The target is large ribosomal subunit protein uL24 from Haloquadratum walsbyi.

Target sequence: MSKQPRKQRTRTETAPLHERQRAVRATLSDELREEYGQRNVRVNAGDTVEVLRGDDAGHEAEVVTVDLTETVIHVEDVTIEKADGEEVPRPLDSSNLRVTELNLEDSKREARLEEGDEQ

Starting nanobody, numbered sequentially along the chain: EVQLLESGGGLVQPGGSLRLSCAASGFTFRIHSMSWVRQAPGKGPEWVSGISSRGRRIYYADSVKGRFTISRDNSKNTLYLQMNSLRAEDTAVYYCAKNRGSLRRFGDFDYRGQGTLVTVSS

Predicted starting complex, target first:
Amino acid sequence: MSKQPRKQRTRTETAPLHERQRAVRATLSDELREEYGQRNVRVNAGDTVEVLRGDDAGHEAEVVTVDLTETVIHVEDVTIEKADGEEVPRPLDSSNLRVTELNLEDSKREARLEEGDEQ
Amino acid sequence: EVQLLESGGGLVQPGGSLRLSCAASGFTFRIHSMSWVRQAPGKGPEWVSGISSRGRRIYYADSVKGRFTISRDNSKNTLYLQMNSLRAEDTAVYYCAKNRGSLRRFGDFDYRGQGTLVTVSS
Repeated sequence: MSKQPRKQRTRTETAPLHERQRAVRATLSDELREEYGQRNVRVNAGDTVEVLRGDDAGHEAEVVTVDLTETVIHVEDVTIEKADGEEVPRPLDSSNLRVTELNLEDSKREARLEEGDEQ
Repeated sequence: EVQLLESGGGLVQPGGSLRLSCAASGFTFRIHSMSWVRQAPGKGPEWVSGISSRGRRIYYADSVKGRFTISRDNSKNTLYLQMNSLRAEDTAVYYCAKNRGSLRRFGDFDYRGQGTLVTVSS
């Protein structure tokens, strides 16, 4: 897609490249695809997602954490209980999620989405 | 072993204010959305307000918008409901609830506490 490589490269020169390239992406809802002209998006904390498959299919919740190292997403209210009774977030694969609302508090993200620069 | 302990209820005149608290334990509070639910005498439960795990998304029933404020303090595992401009129809037992589903849907929760009674009477 047509990004502004010079602006993006300036920012990435101060950050590890693999962190950018390992962004976790998920499919956009049909409504969002039509609105932004994209099929998928880098998932951010604060986005709303629907779980498409698995034990939690049909669940819609806000993204709490995007774990770039393990390439998993944690959403609110979706947890597992360990043997000792401790409740921890169930790691979710982004291929099993659909973004239904975007967190646009970051105006840079919003601008990239409106210009079609968001990969 | 989920425990939700509500407090702050009482008798108050119309137009008055109360602040409810809910102390949570036995689960990881900071990753769960939470709700307040109330039940008036002789009626079924009514969802009042919900708040996302980080507090970014907040929703209210139409009957309380502009009068009630939900909040949370994840460092203290505590949920709050500030109730202003109270009316007789707000009389109910108020319950803190650990949500199971979306904040945009009423009544889908795993657990609730024993409740705290709010009586609004002139």

All structures and binding changes here come from a computational model assessing predicted interfaces, not from measurement.

Step 1, Ile31Phe/Arg56Phe/Gly101Arg, comes out ahead of the starting design in the prediction and becomes the current lead. In CDR1, Phe31 keeps the backbone hydrogen bond to target Asp77 and extends its packing from Thr79 and Pro89 to Glu87 and Val88. In CDR2, Phe56 still lies against target Glu105 but gives up the salt bridge, while the backbone of CDR3's Arg101 bonds to target His59. Broader packing may explain the gain, though no substitution is tested alone.

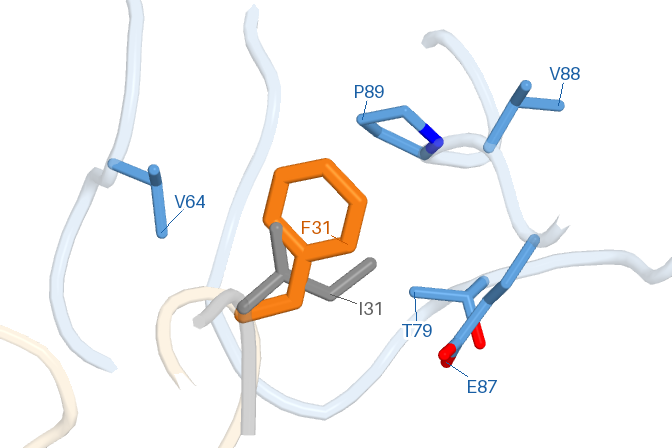
Ile31Phe, with the old side chain gray, the new one orange, and target Thr79, Glu87, Val88 and Pro89 blue. Only one of the repeated predictions is pictured each time, with dashes for its possible hydrogen bonds; the text counts only contacts that most of the models share.

Step 2, Phe27Tyr/Phe31Ser/Ser33Arg, is predicted to destabilize the complex severely and is dropped. The model finds no reliable binding pose. Within CDR1, serine may forfeit Phe31's packing, and arginine may not fit where Ser33 hydrogen-bonds to target Asp77.

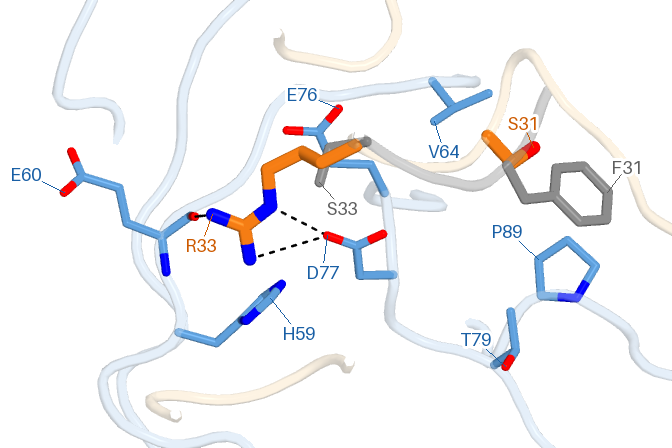
Phe31Ser/Ser33Arg near target Glu76, Asp77, Thr79 and Pro89.

Step 3, Phe31Ile/Phe56Arg/Arg101Leu, is expected to give a weaker binder, so the current lead stands. Arg56 recovers its salt bridge to target Glu105 and Leu101 finds new packing, but the pose shifts. Ile31 loses touch with target Thr79, Glu87 and Val88, and binder Thr28 and His32 lose hydrogen bonds, suggesting a loosened CDR1.

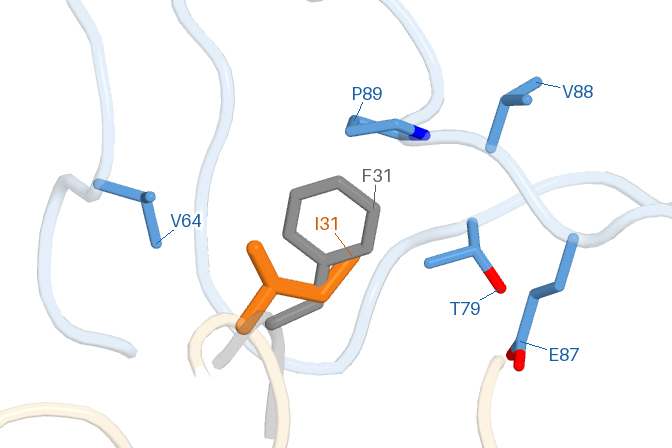
Phe31Ile beside target Thr79, Glu87, Val88 and Pro89.

With Ser52Asn/Arg54Tyr/Ser102Arg, step 4 falls far behind in the prediction and is discarded. In the current lead, Ser52 hydrogen-bonds to target Glu62 and Arg54 to the backbone of target Val64. The replacements may crowd this CDR2 contact, but there is no dependable pose to confirm it.

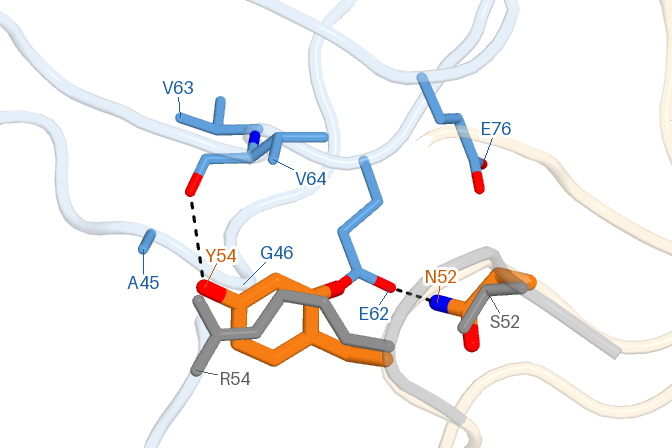
Ser52Asn/Arg54Tyr with target Glu62, Val64 and Glu76.

Step 5, Phe31His/Ser52Tyr/Tyr59His, is expected to yield a much weaker binder and is not kept. Its placement on the target is uncertain. Plausibly, histidine is too polar for Phe31's packing site, or tyrosine too bulky for Ser52's place against target Glu62.

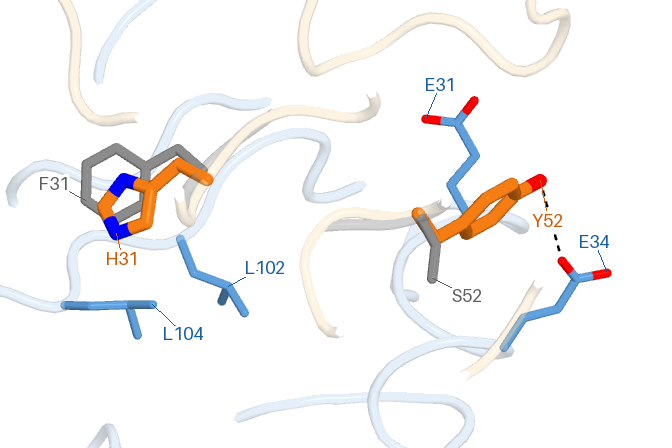
Phe31His/Ser52Tyr, with the old binder overlaid on the new pose, near target Glu31, Glu34, Leu102 and Leu104.

Step 6, Thr28Ile/Ser53Ala/Arg54Thr, is predicted to stabilize the complex greatly and becomes the current lead. Ile28 trades a side-chain hydrogen bond for packing against target Glu87 and Val88, and Ala53 retains only the backbone bond to target Glu76. Thr54 replaces arginine's bond to target Val64 with backbone and side-chain bonds to Glu62. Binder Phe31 shifts its packing toward target Val64 and His74, and binder Arg57 gains a bond to target Thr48. Smaller side chains may seat CDR2 better against the target strand, but the credit belongs to the set.

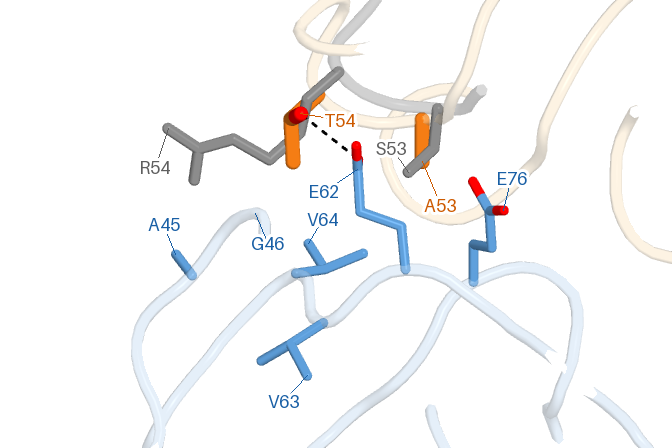
Ser53Ala/Arg54Thr alongside target Glu62, Val64 and Glu76.

Arg30Leu/Ser102Tyr/Arg104Ser, step 7, comes out behind in the prediction and is set aside. Leu30 rests on target Val64, which arginine only grazes, and Tyr102 exchanges a bond to the target's Glu60 backbone for one to Asp56. Binder position 104 has no lasting contact either way. Binder Arg101 now approaches target Arg90, so charge repulsion may offset the new contacts.

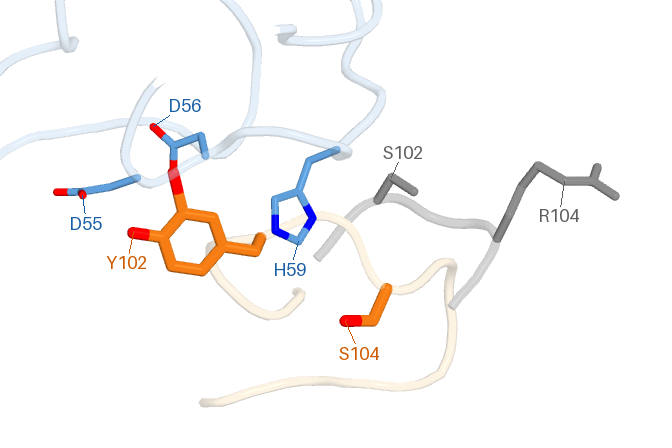
Ser102Tyr/Arg104Ser, with the old binder overlaid on the new pose, near target Asp55, Asp56 and His59.

Step 8, Phe31Asn/His32Trp/Ser102Lys, is predicted to destabilize the complex and is dropped. Asn31 loses the ring's contacts with target Val64 and His74, and Trp32 leans on target Asp77 without hydrogen-bonding to it. These losses may outweigh Lys102's new salt bridge to target Asp56.

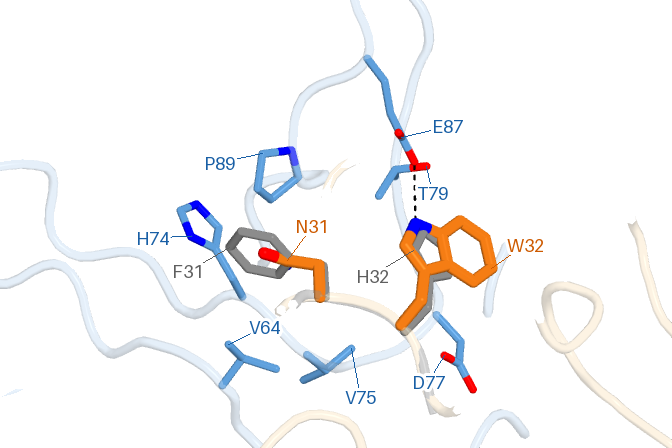
Phe31Asn/His32Trp among target Val64, His74, Asp77, Glu87 and Pro89.

Step 9, Ile28Tyr/His32Arg/Ala53Tyr, lands far behind in the prediction, leaving the current lead in place. No trustworthy pose emerges. All three side chains grow where the binder hydrogen-bonds to target Glu76, Asp77 or Glu87, so crowding is a reasonable guess.

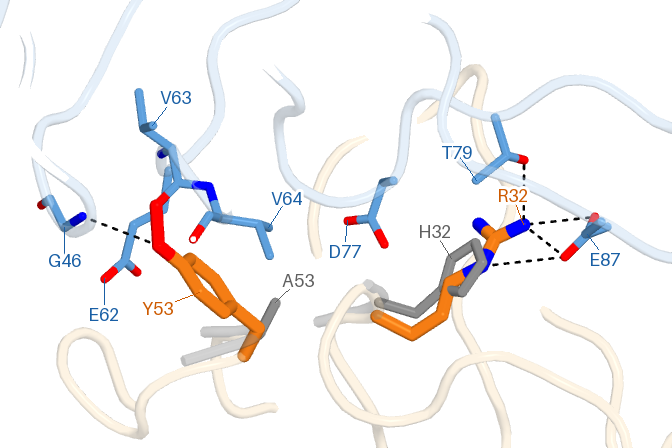
His32Arg/Ala53Tyr with target Glu62, Val64, Asp77 and Glu87.

In step 10, Ile28Thr/Gly55Arg/Ser102Asn is expected to make a weaker binder and is not retained. Thr28 loses isoleucine's packing on target Glu87 and Val88, and binder Phe31 slips off target Val64 and His74. Arg55 hardly engages the target. Asn102 hydrogen-bonds to target Asp56 and His59, apparently too little to repay the lost packing.

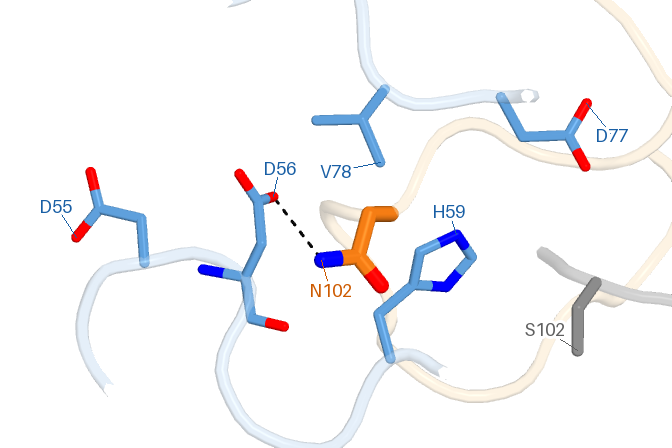
Ser102Asn, with the old binder overlaid on the new pose, near target Asp56, His59 and Asp77.

Step 11, Arg30Tyr/Phe31Ile/Ala53Asn, is predicted to destabilize the complex sharply and is discarded. Tyr30 reaches target Val64, but Ile31 loses both that residue and His74. Asn53 presses against target Glu76, while binder Thr54 loses its backbone bond to target Glu62 and binder Phe56 leaves target Asn103 and Glu105. The larger residue at 53 may be displacing CDR2.

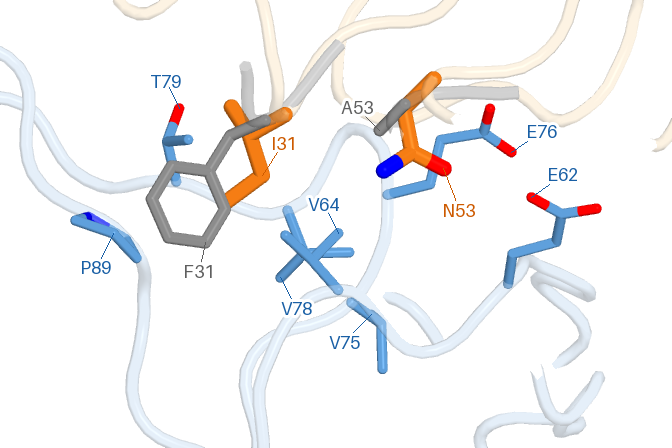
Phe31Ile/Ala53Asn near target Val64, Glu76, Thr79 and Pro89.

Phe27Arg/Ser52Lys/Thr54Lys puts step 12 behind in the prediction, and the current lead holds. Lys52 forms a salt bridge with target Glu76, but the hydroxyl bonds from binder positions 52 and 54 to target Glu62 disappear. Arg27 finds no stable partner, and neighboring Ile28 loses its backbone bond to target Glu87. This acidic patch seems to suit short hydrogen-bond donors better than long cations.

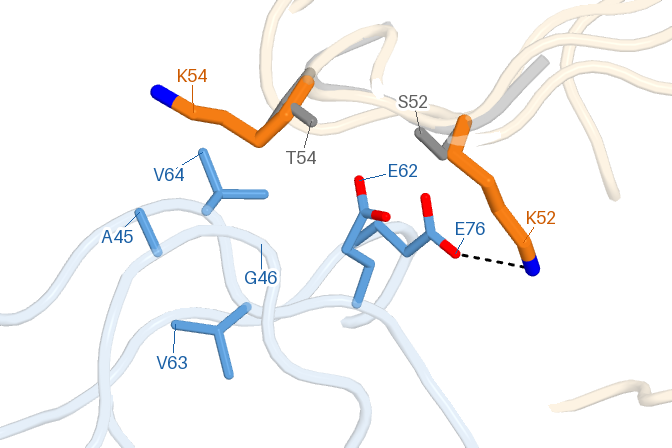
Ser52Lys/Thr54Lys beside target Glu62, Val64 and Glu76.

Step 13, Phe31Leu/Ala53Ser/Phe56Arg, is expected to produce a weaker binder and is dropped. Ser53 adds a hydrogen bond to target Glu76, and Arg56 forms salt bridges with target Glu62 and Glu105. However, Leu31 misses target Val64 and His74, and binder His32, Thr54 and Arg57 lose hydrogen bonds. Charge pairing again appears unable to rescue a poorer fit.

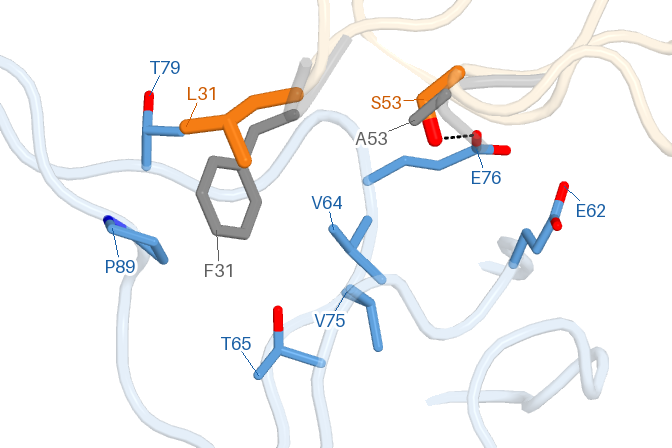
Phe31Leu/Ala53Ser with target Val64, Glu76 and Pro89.

Step 14, Ile28Lys/His32Arg/Asn99Tyr, comes out behind in the prediction and is not kept. Lys28 pairs with target Glu86 but gives up the backbone bond to Glu87 and the packing on Val88. Arg32 turns histidine's hydrogen bonds to target Asp77 and Glu87 into salt bridges, while CDR3's position 99 stays marginal. The losses at 28 may be responsible, but the contacts do not settle it.

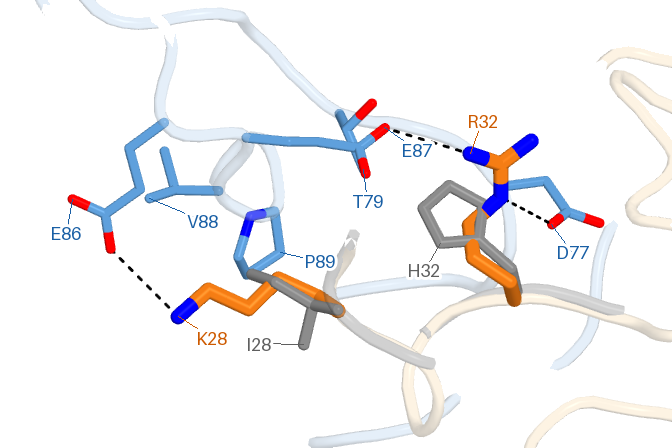
Ile28Lys/His32Arg near target Asp77, Glu86, Glu87 and Val88.

Step 15, Arg30Leu/Ser102Tyr/Leu103Ser, comes out slightly ahead in the prediction and becomes the current lead. Leu30 gains packing on target Val64. Tyr102 leaves target Glu60, bonds to Asp56 and Asp77, and lies against His59, although binder His32 and Ser33 lose their bonds to target Asp77. Position 103 has no steady contact before or after. Step 7 shares the first two substitutions, so the difference lies in keeping Arg104, introducing Ser103, or both.

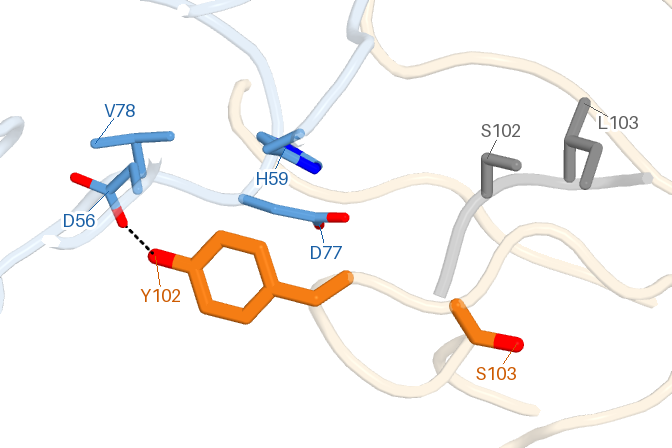
Ser102Tyr/Leu103Ser, with the old binder overlaid on the new pose, near target Asp56, His59 and Asp77.

The best design overall combines steps 1, 6 and 15. It has a confidently modelled interface and is expected to be a much stronger binder than the starting nanobody.

Final sequence: EVQLLESGGGLVQPGGSLRLSCAASGFIFLFHSMSWVRQAPGKGPEWVSGISATGFRIYYADSVKGRFTISRDNSKNTLYLQMNSLRAEDTAVYYCAKNRRYSRRFGDFDYRGQGTLVTVSS

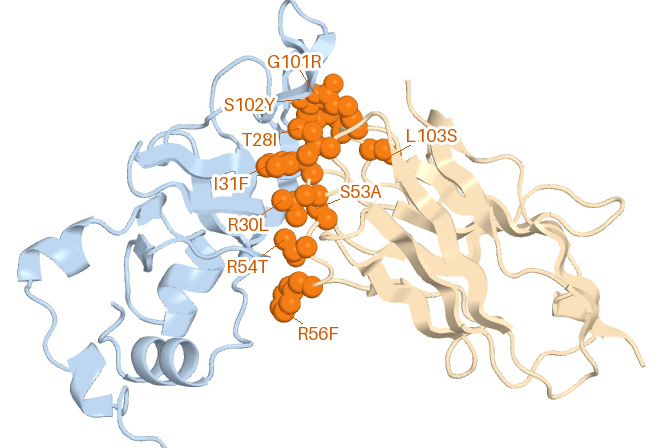
The final complex, with the target pale blue, the binder pale orange and side chains that differ from the start as orange spheres.

Although this target site is acidic, the predictions favor close packing and hydrogen bonds from short side chains over added positive charge. In CDR1 they favor Phe31, spanning target Val64, His74, Val75, Thr79 and Pro89, with hydrophobic Ile28 against target Glu87 and Val88, and His32 bonding to that same glutamate. In CDR2 they favor small residues: Ser52 and Thr54 offer hydroxyls to target Glu62, and Ala53 fits against target Glu76. Beside them, Phe56 covers target Asn103 and Glu105. Binder Leu30 and Tyr102 belong to a small gain that depends on context.

The final model's salt bridges run from binder Arg57 to target Glu62 and Glu101, and from binder Arg104 to target Glu60, while binder Arg101 bonds to the target backbone at Asp77 and Thr79. The predictions argue against replacing Phe31 or His32, enlarging positions 52 to 54, or sacrificing packing for new salt bridges. Because the substitutions come in groups, each single-position preference remains an inference.